The target is biotin--[biotin carboxyl-carrier protein] ligase, or possibly one domain of it.

Target sequence: MIPPRTFEDPFDIPALDSALKSTPFSGNLRYFPTIHSTNTLAMQEAEAGAPEGMVYFADEQTAGRGRGAHSWQSPPGSGLYVSILLRPRIAPADVLWLSLAAGLAVREAVHQTTSLKADLRWPNDLLFGRRKFCGILTELNAEVTRVRHLVIGIGINVHQEGFPEELRPLATSLQIETGKHWPRQELLVALLKAISRESHALTNSTGLGEATQSILNRLETSSSWIRGKRVQVEEGGGYTGTTAGLDRRGFLLVQTANGLQTVLSGGVREL

Starting nanobody, numbered sequentially along the chain: QVQLQESGGGLVQAGGSLRLSCAASGNTYAFPVMGWYRQAPGKEREFVAAIIAILGTAYADSVKGRFTISRDNAKNTVYLQMNSLKPEDTAVYYCASDIGKYWGQGTQVTVSS

Here is the predicted structure of the unmutated complex.
């Protein structure tokens, strides 16, 4: 039985659209009470010619996706499930910077709305302590040399009061961390404004180097995972080492007994 | 300097399968983007598939559902599994890396009807 609550958290689409007037997302919001996956829909819409700046979000996902074969728990009324369609003029090898910038955007939006300071676990997780409250899934259609389109999918646990037993040590929500209710619409506005700023910085700079150096600097001050963390990496036969920054394309570097290694497939865990 | 070496091409009947490999050598760091292009006689080189570290894979519409790109980072090798081959897949297949900066010599794939 769900405990009684006086707090309701509906989306007010006209108000949301008005609050986003300063961004490319105004006039481009597509809300769904229930959908299989906002990322799946956004990728389909991009293939069908939908323009950059479309935002697809839902109250509930029935088949929410994470990276690889993982799923994203997406119950109604409690999370923020958003997919953002972009068509950036950057090389595919540099797209990871945009995904990392999206993580910084989430951290900023959460801080603005809740005063909490999230940690970032490279490449796509936001945490409080050891527990994940947000995942980012970037999917793209690209060639070796160019991006045709990409979708940044963002799932945030906002009002969840608990999780299935197997997820309890691994997952949290803004409500669990604070004991308070947080309007999802305020968080969404803050998030989309931050995404707009990050996307603009990466795609309209005459030099990618300034934008990516800013992202690296911010990650090094806000993430415990970028430098100096002892980790296990689950690629190849597995290896351990200490995180040693990012390379010029945003990939995590790990100093091991056998030299410096670049992490290409994720699967980084604390030792 | 980086060298890319394709292998696994050959003659196959329509409906058959082949697996192409591309081994990269001479690089002290891994390639975040690797992929395949192909060129049929008298046609322009066209994109087939790419694998982008962390982010995933991309495919040309003509091969989606039939071809699968994968990689073994420890061997610095990328693979293209080609299933349900059609005569229109006949081409020289080229491996590419690092935003197309490096290319292999190509491997011939011929699909007979």
């Amino acid at each position: 039985m769900i405990p009684p609550r006086t707090f309701e958290d509906p989306f007010d689409i006209p108000a949301l659209d008005s609050a986003l007037k300063s961004t490319p997302f105004s006039g481009n919001l597509r809300y769904f009470p229930t959908i299989h996956s906002t990322n799946t829909l956004a990728m389909q819409e991009a293939e069908a010619g939908a323009p950059e700046g479309m935002v697809y979000f839902a109250d509930e996902q029935t088949a929410g996706r994470g990276r690889g074969a993982h799923s994203w728990q997406s119950p109604p009324g409690s999370g923020l499930y958003v997919s953002i369609l972009l068509r950036p003029r950057i090389a595919p090898a540099d797209v990871l910077w945009l995904s990392l910038a999206a993580g910084l955007a989430v951290r900023e939006a959460v801080h603005q709305t809740t005063s909490l300071k999230a940690d970032l676990r490279w490449p796509n997780d936001l945490l409080f302590g050891r527990r994940k409250f947000c995942g980012i899934l970037t999917e793209l259609n690209a060639e070796v040399t160019r991006v045709r389109h990409l979708v940044i999918g963002i799932g945030i646990n906002v009002h969840q009061e608990g999780f299935p037993e197997e997820l309890r040590p691994l997952a949290t929500s803004l409500q669990i961390e604070t004991g308070k209710h947080w309007p999802r619409q305020e968080l969404l506005v803050a998030l989309l404004k931050a995404i707009s700023r990050e996307s603009h910085a990466l795609t309209n700079s005459t030099g990618l180097g300034e934008a990516t150096q800013s992202i690296l600097n911010r990650l090094e001050t806000s993430s415990s995972w970028i430098r100096g963390k002892r980790v296990q990496v689950e690629e190849g036969g597995g290896y351990t080492g200490t995180t040693a920054g990012l390379d010029r394309r945003g990939f995590l570097l790990v100093q091991t007994a056998n030299g410096l290694q670049t992490v290409l497939s994720g699967g980084v865990r604390e030792l | 300097q980086v060298q890319l070496q394709e292998s696994g091409g050959g003659l196959v009947q329509a409906g058959g399968s082949l697996r192409l490999s591309c081994a990269a050598s001479g690089n002290t760091y891994a390639f975040p983007v690797m992929g395949w292009y192909r060129q049929a006689p008298g046609k322009e080189r066209e994109f087939v598939a790419a694998i982008i570290a962390i982010l995933g894979t991309a495919y040309a519409d003509s091969v989606k559902g039939r071809f699968t790109i994968s990689r073994d980072n420890a061997k610095n090798t990328v693979y293209l599994q080609m299933n349900s081959l059609k005569p229109e897949d006949t081409a020289v297949y080229y491996c590419a890396s690092d935003i197309g900066k490096y290319w292999g010599q190509g491997t011939q794939v011929t699909v007979s009807s």

All structures and binding outcomes here are computer predictions rather than measurements.

What does A50H do in the binder's CDR2, where Ala50 rests against the target's Val144?

Result: The mutation is predicted to be very harmful, and no reliable bound arrangement emerges. The space beside Val144 is probably too tight for a histidine ring.

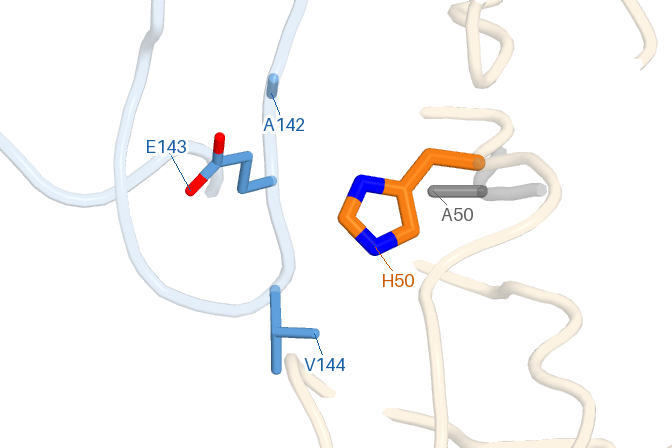
A50H beside the target's Ala142, Glu143 and Val144, with the old side chain gray, the new one orange and target residues blue. Each close-up shows one of several predicted models, with close polar atoms joined by dashes; a bond that most other predictions lack is treated as absent in the text.

The binder's Val33, in CDR1, packs against the target's Pro92, Ala93 and Val144. How does V33I fare?

Result: It is predicted to be harmful. Ile33 keeps only Ala93, and the binder's Ala50 loses its packing with Val144. Valine seems to fit this nonpolar spot closely enough that an extra carbon disturbs it.

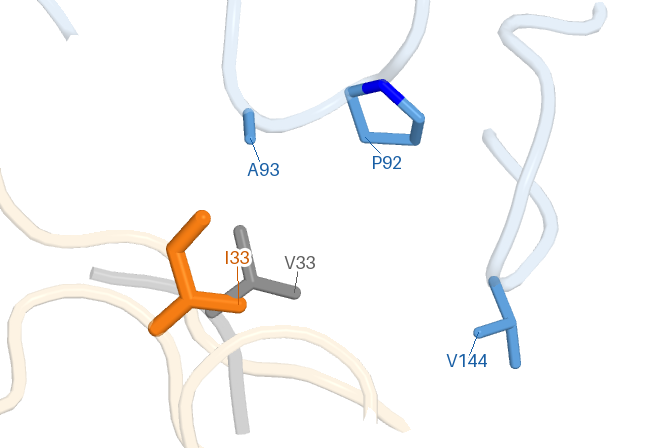
V33I with the target's Pro92, Ala93 and Val144.

What happens with A53W in CDR2, where the binder's Ala53 lies against the target's Phe251 and Leu264?

Result: The prediction is that it is very harmful, leaving the complex without a dependable structure. Although tryptophan suits nonpolar neighbors, it likely cannot fit where a methyl group already meets them.

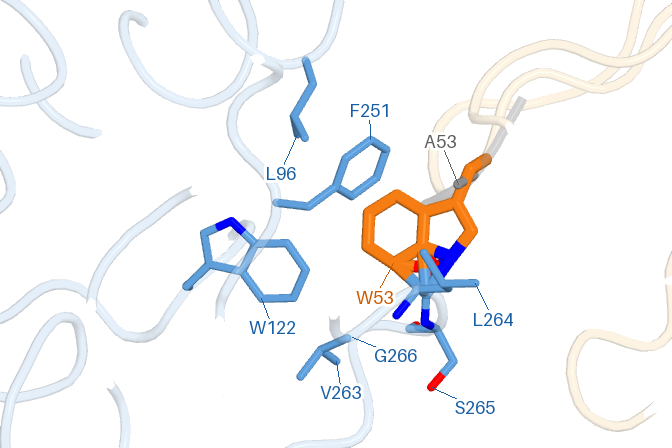
A53W among target residues including Trp122, Phe251 and Leu264.

How does V33Y affect the binder position that meets the target's Pro92, Ala93 and Val144?

Result: Tyrosine is predicted to be very harmful, and the binder cannot be placed with any certainty. A large ring presumably overfills a site suited to valine.

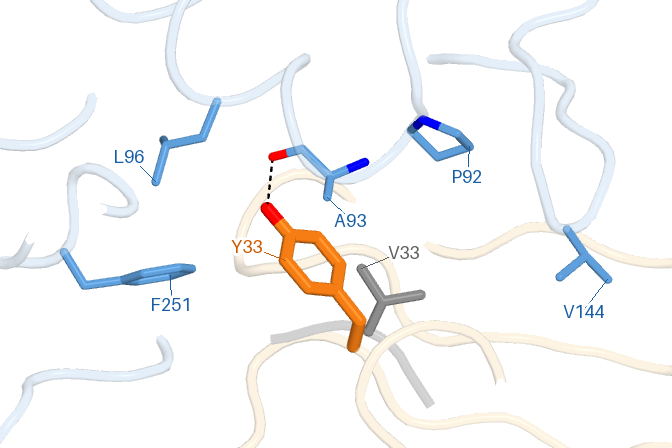
V33Y near the target's Pro92, Ala93, Leu96, Val144 and Phe251.

The binder's Ile52, in CDR2, contacts the target's Leu140. What comes of I52P?

Result: This design yields no trustworthy complex, and the mutation is predicted to be very harmful. Proline restricts the backbone and removes its amide hydrogen, which may distort the loop carrying binder residues 53 to 55.

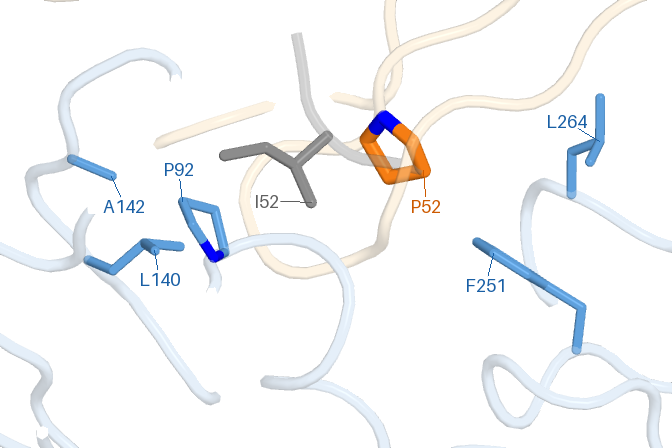
I52P with target residues including Pro92, Leu140 and Ala142.

In CDR3, the binder's Ile99 leans on the target's Thr145. What is the effect of I99Q?

Result: It is predicted to be helpful, and this design becomes the parent sequence. Gln99 only grazes Val144 and Thr145, but the binder's framework Tyr37 gains a hydrogen bond to the backbone of Val144. The binder also loses Ala30's packing with the target's Leu264 and Asp98's salt bridge to the target's Arg249. A flexible, polar side chain may let it settle better against the Val144 loop.

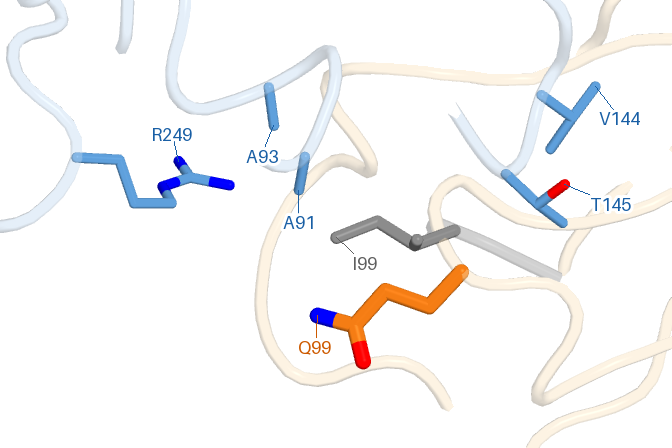
I99Q with the target's Ala91, Ala93, Val144, Thr145 and Arg249.

What about S97T, at a binder CDR3 serine that just brushes the target's Val144?

Result: The mutation is predicted to be harmless, with no real gain, so Ser97 stays. Threonine makes the same faint contact, suggesting that its added methyl finds little to touch.

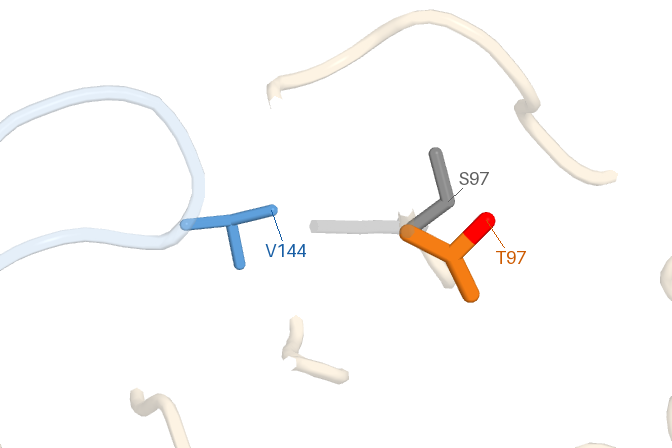
S97T beside the target's Val144.

The backbone of the binder's Ala30, in CDR1, hydrogen-bonds to the target's Arg249. What does A30L change?

Result: Predicted binding is about the same, so the mutation is harmless but is not kept. Leu30 preserves the hydrogen bond and adds packing against the target's Leu264. The contacts do not explain why this brings no benefit.

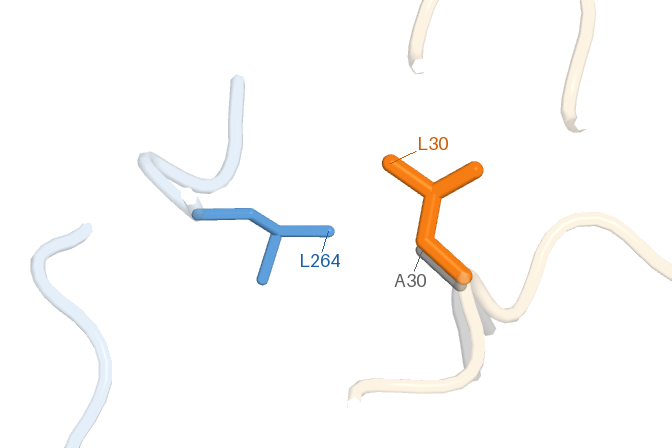
A30L beside the target's Leu264.

How does the binder respond to G35L in CDR1, where Gly35 makes only slight contact with the target's Val144?

Result: Leucine here is predicted to be very harmful, and no credible binding mode is found. Having no side chain, glycine may leave room that Val144 or the binder's own neighboring residues need.

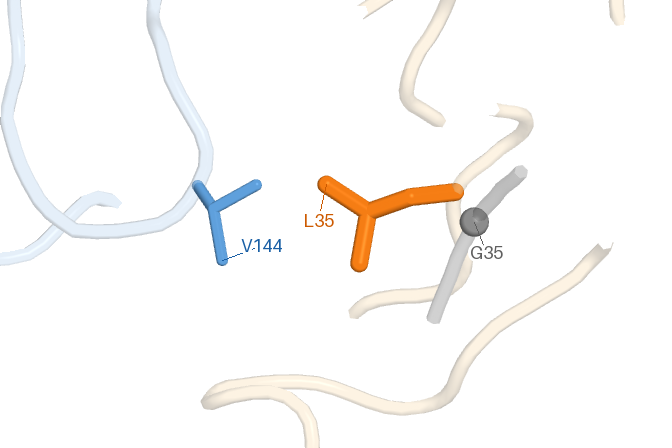
G35L beside the target's Val144.

The binder's Tyr29, in CDR1, skims the target's Arg249. Where does Y29S lead?

Result: Removing the ring is predicted to be harmless, though no improvement, and the parent sequence is unchanged. Ser29 touches Arg249 just as lightly, so the ring probably contributes little.

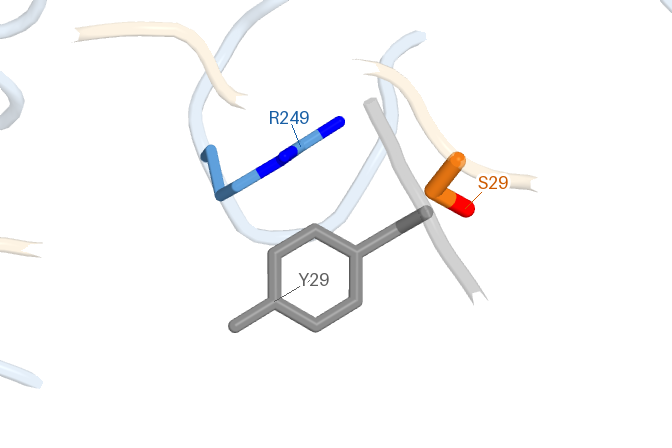
Y29S beside the target's Arg249.

What follows from A58S in CDR2, where the binder's Ala58 scarcely reaches the target's Ala142?

Result: The mutation is predicted to be helpful and joins I99Q in the parent sequence. Ser58 packs against Ala142 and hydrogen-bonds to its backbone, while the binder's Ile52 loses its packing with the target's Leu140. A slightly larger side chain may suit this stretch of target strand, though the hydrogen bond need not be the cause.

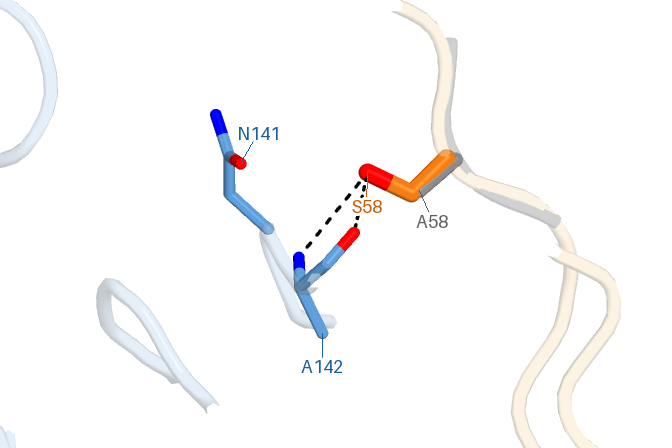
A58S with the target's Asn141 and Ala142.

The binder's Val33 still sits against the target's Pro92, Ala93 and Val144. What does V33T do?

Result: Threonine is predicted to be harmful. It retains only Val144, although the binder's Ile52 now reaches Pro92. Because threonine is nearly valine's shape, its hydroxyl is the likely mismatch: this site appears to need nonpolar character as well as the proper size.

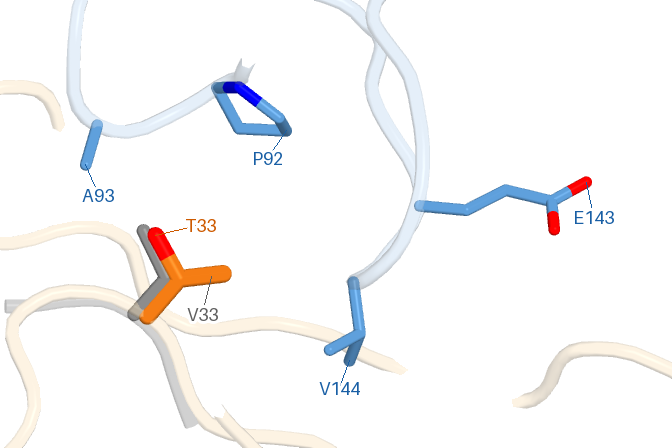
V33T with the target's Pro92, Ala93, Glu143 and Val144.

In CDR2, the binder's Ile54 packs against the target's Trp122, Pro123, Phe251, Leu264 and Ser265, and its backbone hydrogen-bonds to Arg67 and to the backbone of Leu264. How does I54D turn out?

Result: It is predicted to be harmful. Asp54 forms a salt bridge with Arg67 and a hydrogen bond to the target's Gly266 backbone, keeping the Leu264 backbone bond and the Ser265 contact. However, its packing with Trp122, Pro123, Phe251 and Leu264 disappears, as does that of the binder's Ala53 with Leu264. The new polar contacts apparently cannot repay the loss of buried nonpolar surface.

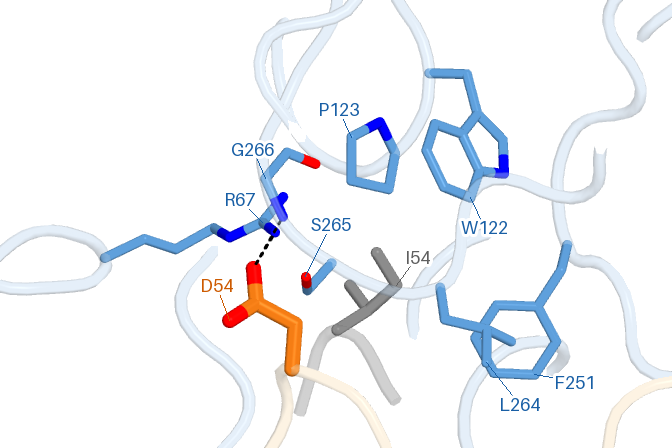
I54D among target residues including Arg67, Trp122, Pro123, Phe251, Leu264 and Gly266.

The binder's Ser58 touches the target's Ala142 and hydrogen-bonds to its backbone. What is the effect of S58V?

Result: The swap is predicted to be harmless but no better, so serine remains. Val58 lightly touches the target's Leu140, Asn141 and Ala142, and the binder's Ile52 regains its packing with Leu140. The hydrogen bond therefore seems replaceable, perhaps offset by that packing.

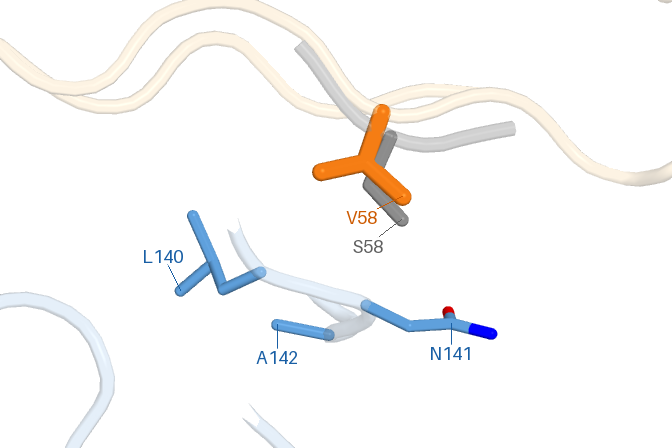
S58V with the target's Leu140, Asn141 and Ala142.

In the parent sequence, Ala50 lies in faint contact with the target's Ala142, Glu143 and Val144. What does A50L bring?

Result: The mutation is predicted to be harmful. Leu50 packs against all of them, the binder's Ile52 picks up the target's Pro92 and Leu140, and its Leu55 picks up the target's Leu96. These gains do not explain the outcome, but together with the histidine result it suggests that bulk here strains the fit.

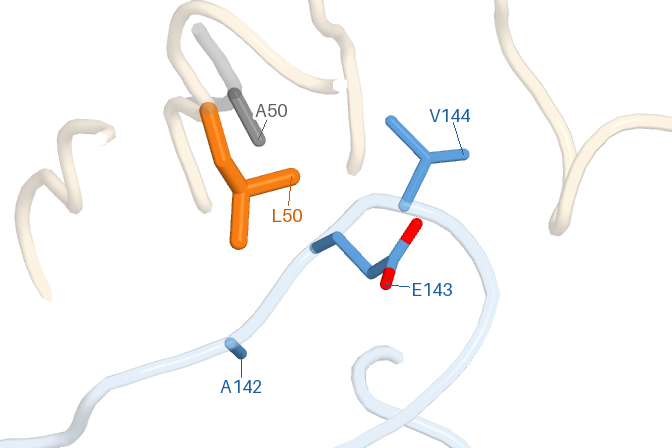
A50L with the target's Ala142, Glu143 and Val144.

The best design overall carries A58S/I99Q. It is predicted to bind far better than the starting nanobody, and its interface is modelled with confidence.

Final sequence: QVQLQESGGGLVQAGGSLRLSCAASGNTYAFPVMGWYRQAPGKEREFVAAIIAILGTSYADSVKGRFTISRDNAKNTVYLQMNSLKPEDTAVYYCASDQGKYWGQGTQVTVSS

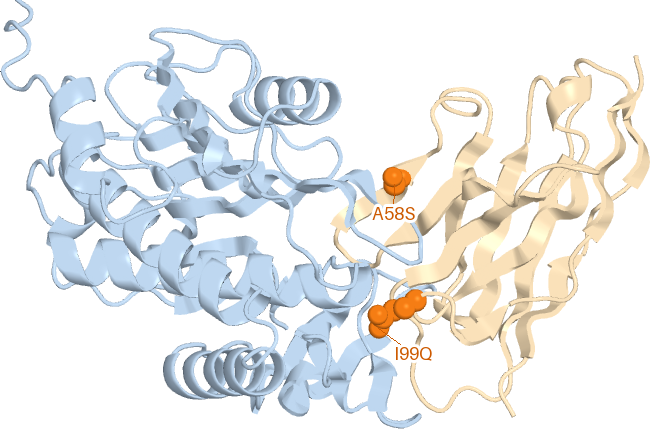
The whole final complex, with the target pale blue, the binder pale orange and the side chains that differ from the start as orange spheres.

What does this target want from a binder? The predictions favor closely fitted nonpolar side chains at the heart of the interface. Binder position 54 calls for a residue like isoleucine against the target's Trp122, Pro123, Phe251 and Leu264, with a small alanine beside it at 53. At 33, valine suits the target's Pro92, Ala93 and Val144 better than the larger or more polar alternatives tried.

Along the target's Ala142 to Val144, the predictions favor keeping binder positions 35 and 50 small, with serine or valine at 58. Framework Tyr37 and Phe47 also meet this stretch, the tyrosine through hydrogen bonds to Glu143 and the Val144 backbone. Glutamine is preferred to isoleucine at 99, where it ends up against the target's Ala91, while 29, 30 and 97 tolerate the changes tried.

The predictions argue against bulk at binder positions 33, 35, 50 and 53, proline at 52, and trading the nonpolar packing at 54 for a salt bridge. Added contacts alone do not ensure better predicted binding.